# An antibody Fv against a DUF4176 protein

The target is a DUF4176 domain-containing protein from *Allobaculum stercoricanis*, possibly a single domain of it. Its site combines a largely hydrophobic strand with neighbouring loops and helices bearing charged side chains. All structures and binding outcomes here come from computation, not experiment.

Target sequence: MKDFLPLGTIVTLKGGSKRVMIVGRLQQETNNQMIYDYSAVCWPEGMIDSKQVYLFNHEDLAMIWFIGYQDQEEFEVRASLERECSKLNRQSTSL

Starting Fv, numbered sequentially along each chain: VH: QVQLKESGPGLVAPSQSLSITCTVSGFSETVYFDNWVRQPPGKGLEWLGMISSDGIIAYNSALKSRLSISKDNSKSQVFLKMNSLHTDDTARYYCARMVDPRYIYWGQGTTLTVSS VL: DIQMTQSPASLSASVGETVTITCRASGNIFTMLAWYQQKQGKSPQLLVYYADKLADGVPSRFSGSGSGTQYSLKINSLQPEDFGSYYCQHLGWPPLTFGGGTKLEIK

Folding the sequences together gives this model.
Amino acid sequence: MKDFLPLGTIVTLKGGSKRVMIVGRLQQETNNQMIYDYSAVCWPEGMIDSKQVYLFNHEDLAMIWFIGYQDQEEFEVRASLERECSKLNRQSTSL
Amino acid sequence: QVQLKESGPGLVAPSQSLSITCTVSGFSETVYFDNWVRQPPGKGLEWLGMISSDGIIAYNSALKSRLSISKDNSKSQVFLKMNSLHTDDTARYYCARMVDPRYIYWGQGTTLTVSS
Amino acid sequence: DIQMTQSPASLSASVGETVTITCRASGNIFTMLAWYQQKQGKSPQLLVYYADKLADGVPSRFSGSGSGTQYSLKINSLQPEDFGSYYCQHLGWPPLTFGGGTKLEIK
């Protein structure tokens, strides 16, 4: 996957109707090796507690309701995330 | 097996209103998006609007003032209403249910002719 | 609103040839793009979702590619049943805009 959504993007996921807002990208769960494309919090509630954080991949999206803010600084971070994601894919493939 | 069937008036005079009903059967998912799409004779597809299973509605910006989408969950029906019809609203009208990007179920469409 | 510019509008090709249809979005659509095939008198049928994922039952001679604003559908080794119309659609957020379509005809 090459094009990460910008932070602040609001989406719904497959099988769910609750809207969530993306707050992190290329996120690893603590104490496991699972890496997800996104972390998100409930919309519009935000981060109420850690149980309200969603981890998912780009392929889990059902609909985008709002695209987050994008500028040159965000584009540069996104490019860095793409490079890191490519390294992780090569590691997975070489197993 | 999921089936969508559009039902409409066939022929309508200009300035009148269109009402089309989409009836859905064989569907068990609780999260979905129902879309209305039209296709004028010999032309391309045009997205008209949608209603989510939770009742969130969006419309084609150019047609928004004339469109109304609603639903009746108890009858598994979705409705399209279009006011102030013109002859260039003549088209085949489809409903399509999207569960997620992998699964889009189309009806066969129903033809509307707008003529004096 | 995202506008989808699809090209070519029409295309003639022979059985066995390889063709490419393109779709340009007016802004980044983050691979949230579908390709449809529509045969004369029939409803559209999904070919590709997320720009490059084949829908169930679609022959492997179809492939999608692209990112950002530029997307393509490639059909290898055309078969008689591949002739018809093709549409791209933005699936990311409303309005879910279609491209203008490409009519693929037998030469």

## The light-chain loops and heavy-chain edge

The first mutant has arginine in place of light-chain Asn28, which grazes target Asp3 and Arg78, and leucine in place of light-chain Gly92, whose backbone hydrogen-bonds to that of target Ile64. It comes out far behind the starting design in the prediction. With no reliable pose, charge repulsion from Arg78 and crowding at Ile64 are only possible explanations.

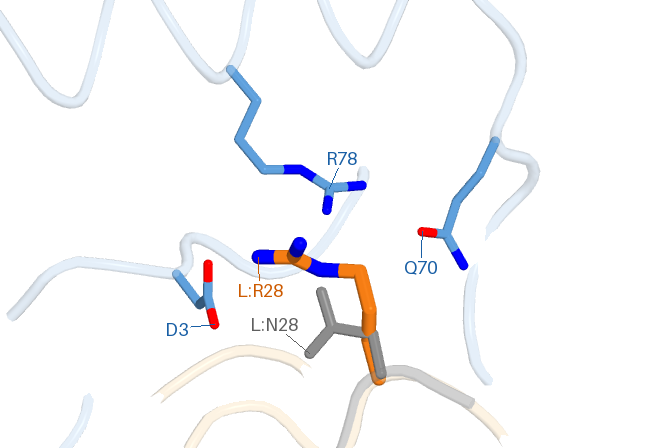
Arginine at light-chain 28, overlaid on the earlier pose near target Asp3, Gln70 and Arg78, with the old side chain gray, the new orange and the target blue. Each close-up shows one of several predicted models, with close polar atoms joined by dashes; the text goes by what most predictions agree on, which may be fewer bonds.

Arginine again replaces light-chain Asn28, now with valine in place of light-chain Gly92 and tryptophan in place of heavy-chain Met50, which lies against target Met63 and Trp65. The prediction puts this mutant far behind too, without a dependable pose. All three substitutions add bulk, which may not fit.

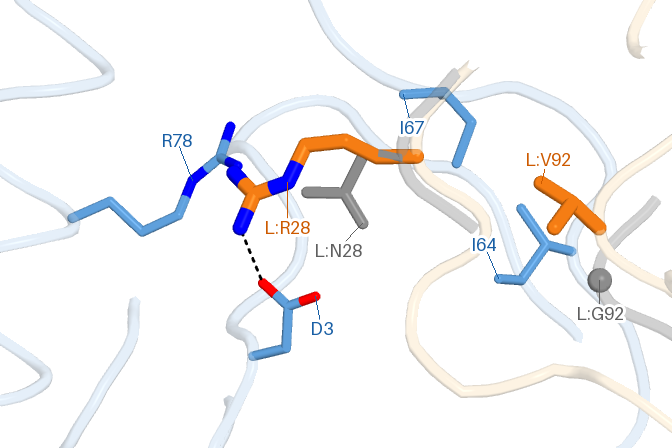
Arginine at light-chain 28 and valine at 92, with target Asp3, Ile64, Ile67 and Arg78.

Heavy-chain Val31 rests on target Gly15 to Ser17, heavy-chain Asp54 hydrogen-bonds to Ser17, and light-chain Met32 touches target Leu61. With glycine in place of the first two and leucine in place of the third, the mutant falls far behind in the prediction. Its pose is uncertain, but the glycines plausibly remove the grip on this target loop.

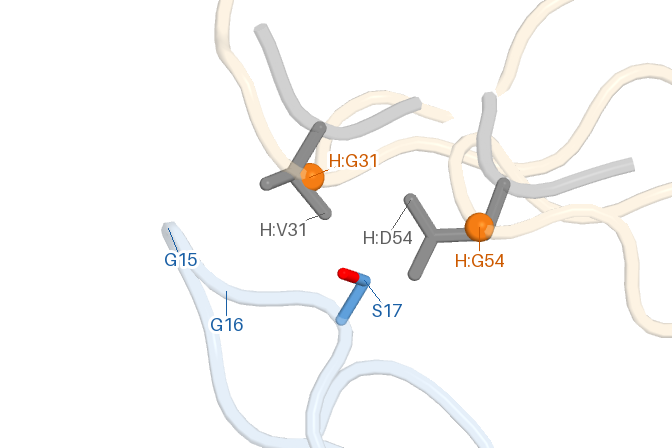
Glycines at heavy-chain 31 and 54, with target Gly15, Gly16 and Ser17.

Light-chain Phe30 nestles against target Asp3 to Pro6 and Ile67, its backbone hydrogen-bonding to target His58, while light-chain Pro94 brushes target Met63 and Ile64. Methionine in place of Phe30 and leucine in place of Pro94 leave the mutant far behind in the prediction. No trustworthy pose emerges; losing either the broad aromatic face or the proline's rigidity could matter.

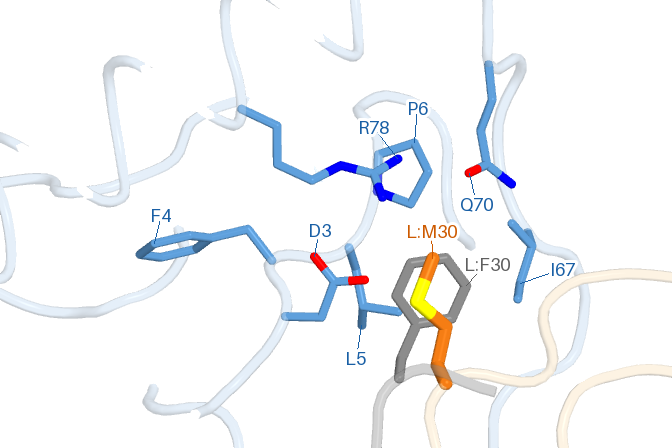
Methionine at light-chain 30, with target Asp3 to Pro6, Ile67 and Arg78.

## Along target Leu61 to Trp65

Tryptophan in place of heavy-chain Phe33 enlarges a ring lying on target Met63 and Trp65. The mutant comes out about level in the prediction and is not kept. Tryptophan touches the same residues, but heavy-chain Met50 and light-chain Leu96 lose Met63, suggesting that the larger ring merely displaces its neighbours.

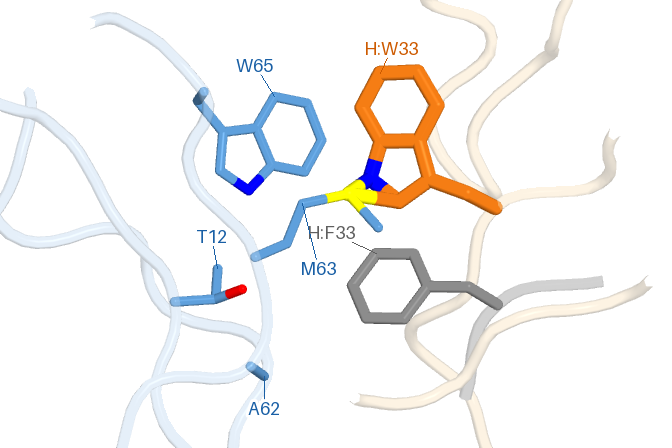
Tryptophan at heavy-chain 33, with target Thr12, Ala62, Met63 and Trp65.

Another mutant has leucine in place of light-chain Met32, beside target Leu61, and serine in place of light-chain Gly92, beside target Ile64. In the prediction it finishes behind. Lacking a settled pose, it cannot show whether branching at 32 or a side chain at 92 is responsible.

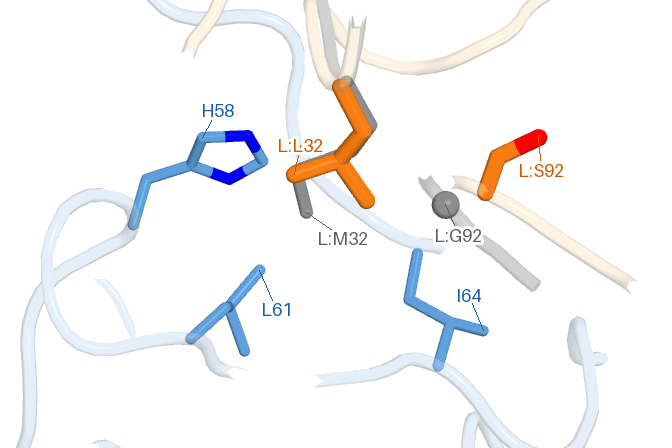
Leucine at light-chain 32 and serine at 92, with target His58, Leu61 and Ile64.

Histidine in place of light-chain Gly92 accompanies leucine in place of light-chain Pro94, changing the loop that meets target Met63 and Ile64. This pair comes out far behind in the prediction, with no credible pose. Glycine and proline have unusual backbone preferences, so replacing both may reshape the loop.

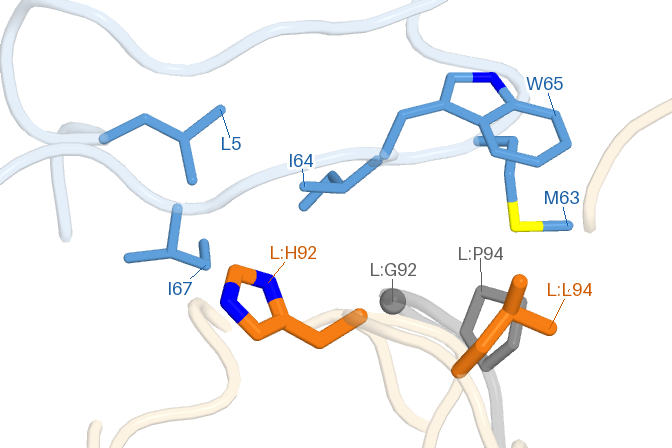
Histidine at light-chain 92 and leucine at 94, overlaid on the earlier pose near target Met63, Ile64, Trp65 and Ile67.

Alanine in place of light-chain Gly92, at target Ile64, joins two heavy-chain substitutions: asparagine in place of Asp54, the partner of target Ser17, and aspartate in place of Tyr103, which has no stable target contact. The predicted standing is far behind, and the pose is unresolved. Even a methyl group may be unwelcome at 92, although the other substitutions could account for the loss.

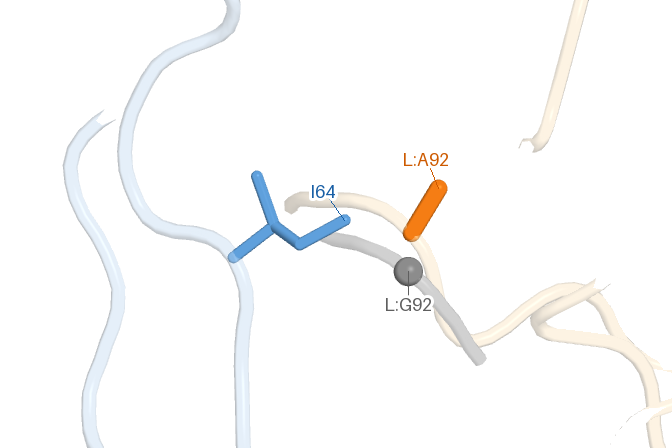
Alanine at light-chain 92, with target Ile64.

## Around target Lys14 and Arg78

Heavy-chain Asp100 lies against target Lys14, and light-chain Tyr50 rests on target Glu59 while hydrogen-bonding to the backbone of Glu59 and Leu61. A mutant with asparagine in place of Asp100, serine in place of Tyr50 and alanine in place of light-chain Gly92 comes out behind in the prediction. There is no firm pose, though serine is probably too short to reach the tyrosine's partners.

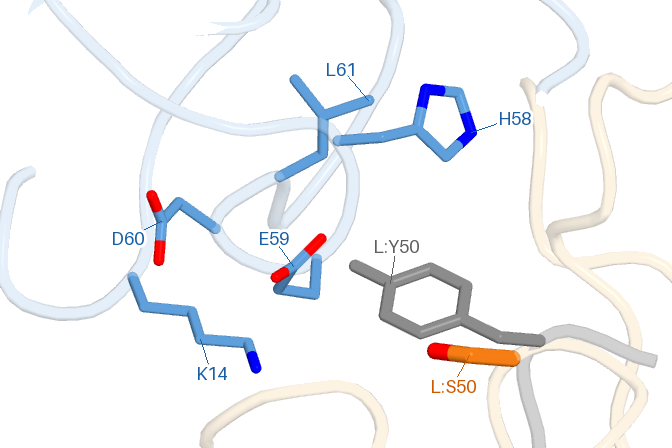
Serine at light-chain 50, with target Lys14 and His58 to Leu61.

Asparagine in place of heavy-chain Asp100 returns, with glutamate in place of heavy-chain Arg102, whose positive charge sits near target Lys14. Methionine also goes in place of light-chain Trp93, which contacts target Ile64 and Ile67. The mutant comes out far ahead in the prediction and becomes the running best. Asn100 stays against Lys14, Glu102 forms a salt bridge with it, and Met93 lies on target Trp65 and Phe66. Light-chain Met32 gains target Ile64, and light-chain Pro94 gains Trp65. Relieved repulsion and a better-seated light-chain loop are both plausible causes, and their shares cannot be separated.

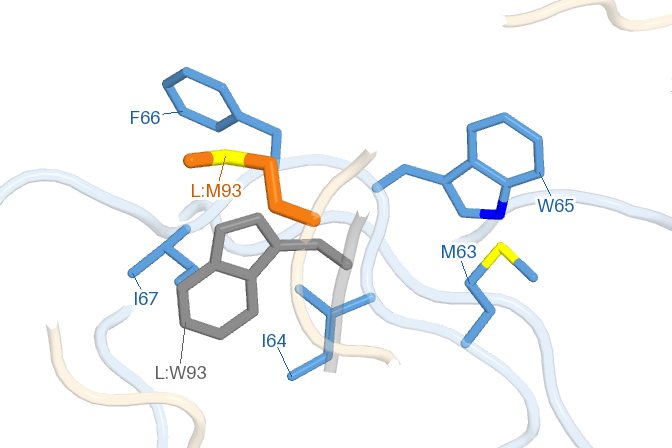
Methionine at light-chain 93, with target Met63 to Ile67.

In this running best, light-chain Asn28 hydrogen-bonds to target Asp3. Aspartate in place of Asn28 comes out ahead in the prediction and is carried forward. It forms a salt bridge with target Arg78, which apparently outweighs the like charge of Asp3 and a lost contact between heavy-chain Val31 and target Gly15. That reading also fits the earlier setbacks with arginine here.

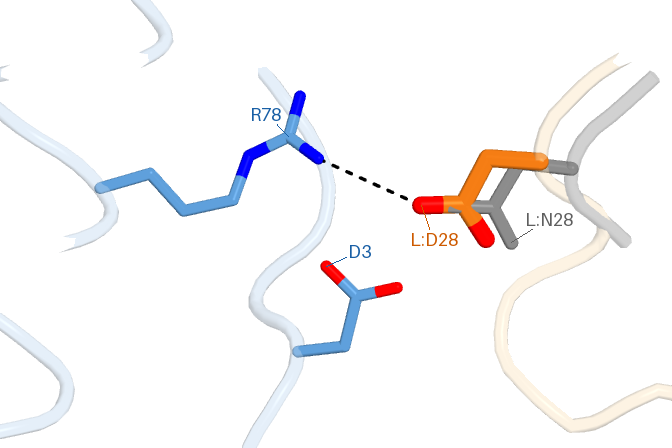
Aspartate at light-chain 28, with target Asp3 and Arg78.

The next mutant has leucine in place of heavy-chain Ile56, which touches target Arg19 and Trp65, and phenylalanine in place of both heavy-chain Asn100, at target Lys14, and light-chain Leu91, which skims target Ile64. The prediction leaves it far behind. Positions 56 and 91 keep their contacts, but Phe100 trades Lys14 for target Leu61 and Ala62. Despite gains at target Gly15 and Ser17, heavy-chain Phe33 loses Trp65, heavy-chain Pro101 loses Ala62 and light-chain Tyr50 loses Lys14. Added bulk may disturb the central packing.

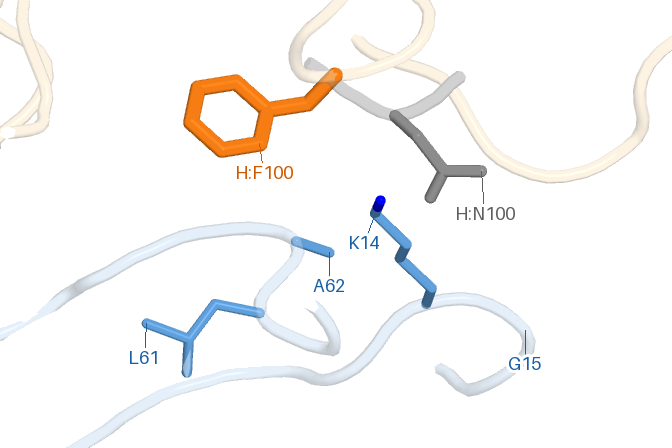
Phenylalanine at heavy-chain 100, with target Lys14, Gly15, Leu61 and Ala62.

## Beside target Trp65 to Ile67

Light-chain Met93 now contacts target Ile64, Phe66 and Ile67, whereas light-chain Ile29 has no persistent partner. With glutamate in place of Met93 and valine in place of Ile29, the mutant moves ahead in the prediction and becomes the running best. Glu93 keeps Phe66 and Ile67 and hydrogen-bonds to the Ile67 backbone, a likely benefit. Val29 remains off the target but could contribute indirectly.

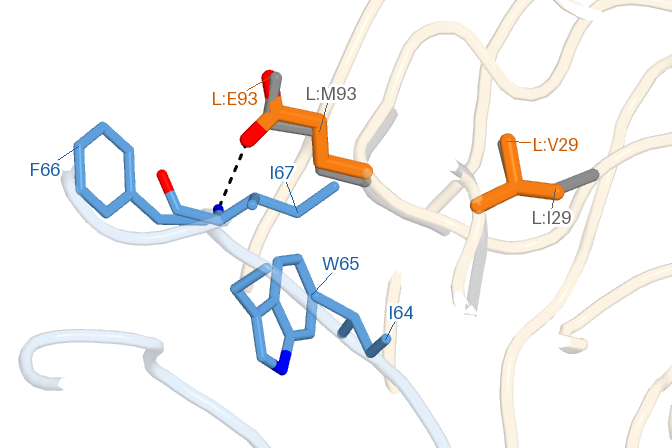
Glutamate at light-chain 93 and valine at 29, with target Ile64 to Ile67.

Leucine in place of light-chain Pro94, which rests on target Trp65, is tested alone. It comes out behind in the prediction. Leucine still meets Trp65, but heavy-chain Phe33 loses target Thr12. The contacts explain little; proline may help by holding the loop's shape.

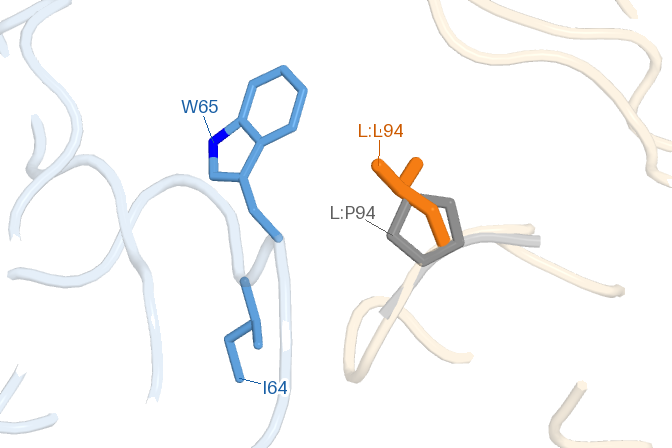
Leucine at light-chain 94, with target Ile64 and Trp65.

Tryptophan in place of light-chain Glu93 restores the original residue where glutamate touches target Phe66 and Ile67. In the prediction this mutant lands far behind. Tryptophan contacts target Ile64 and Ile67 but lacks glutamate's hydrogen bond. Backbone bonds return from light-chain Gly68 to target Asp3 and from light-chain Gly92 to Ile64, while heavy-chain Phe33, Ser52 and Ile56 lose target Thr12, Trp65 and Arg19, respectively. The bulky ring seems to favor light-chain contacts at the heavy chain's expense.

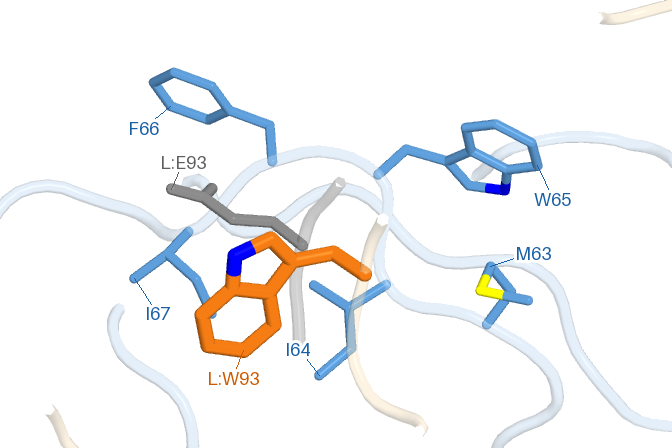
Tryptophan at light-chain 93, with target Met63 to Ile67.

## The whole interface

The best design carries heavy-chain Asn100 and Glu102 with light-chain Asp28, Val29 and Glu93. It comes out far ahead of the start in the prediction, with a confidently modelled interface.

Final Fv: VH: QVQLKESGPGLVAPSQSLSITCTVSGFSETVYFDNWVRQPPGKGLEWLGMISSDGIIAYNSALKSRLSISKDNSKSQVFLKMNSLHTDDTARYYCARMVNPEYIYWGQGTTLTVSS VL: DIQMTQSPASLSASVGETVTITCRASGDVFTMLAWYQQKQGKSPQLLVYYADKLADGVPSRFSGSGSGTQYSLKINSLQPEDFGSYYCQHLGEPPLTFGGGTKLEIK

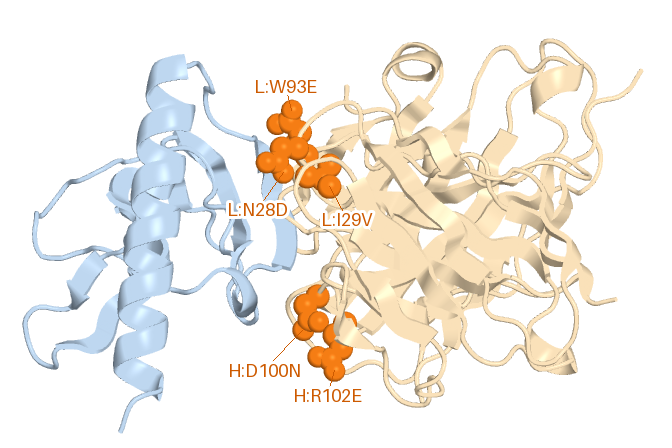
The final complex, with the target pale blue, the binder pale orange and changed side chains as orange spheres.

The predictions favor hydrophobic cover for target Met63 and Trp65, supplied by heavy-chain Phe33, Met50 and Ile56 and light-chain Pro94 and Leu96. Light-chain Phe30 and Tyr50 and heavy-chain Val31 and Asp54 hold the edges, though none is tested alone. Around this core, the predictions favor an acid at light-chain 28 facing target Arg78, and a slender hydrogen-bond acceptor at light-chain 93 reaching the target Ile67 backbone. Near target Lys14, they lean toward a small polar residue at heavy-chain 100 and no positive charge at 102, although the Glu102 salt bridge is not among the final model's contacts.

The clearest substitutions to avoid are tryptophan at light-chain 93 and leucine at 94. Keeping light-chain Gly92 also looks prudent: every mutant replacing it falls behind in the prediction, though always alongside other substitutions.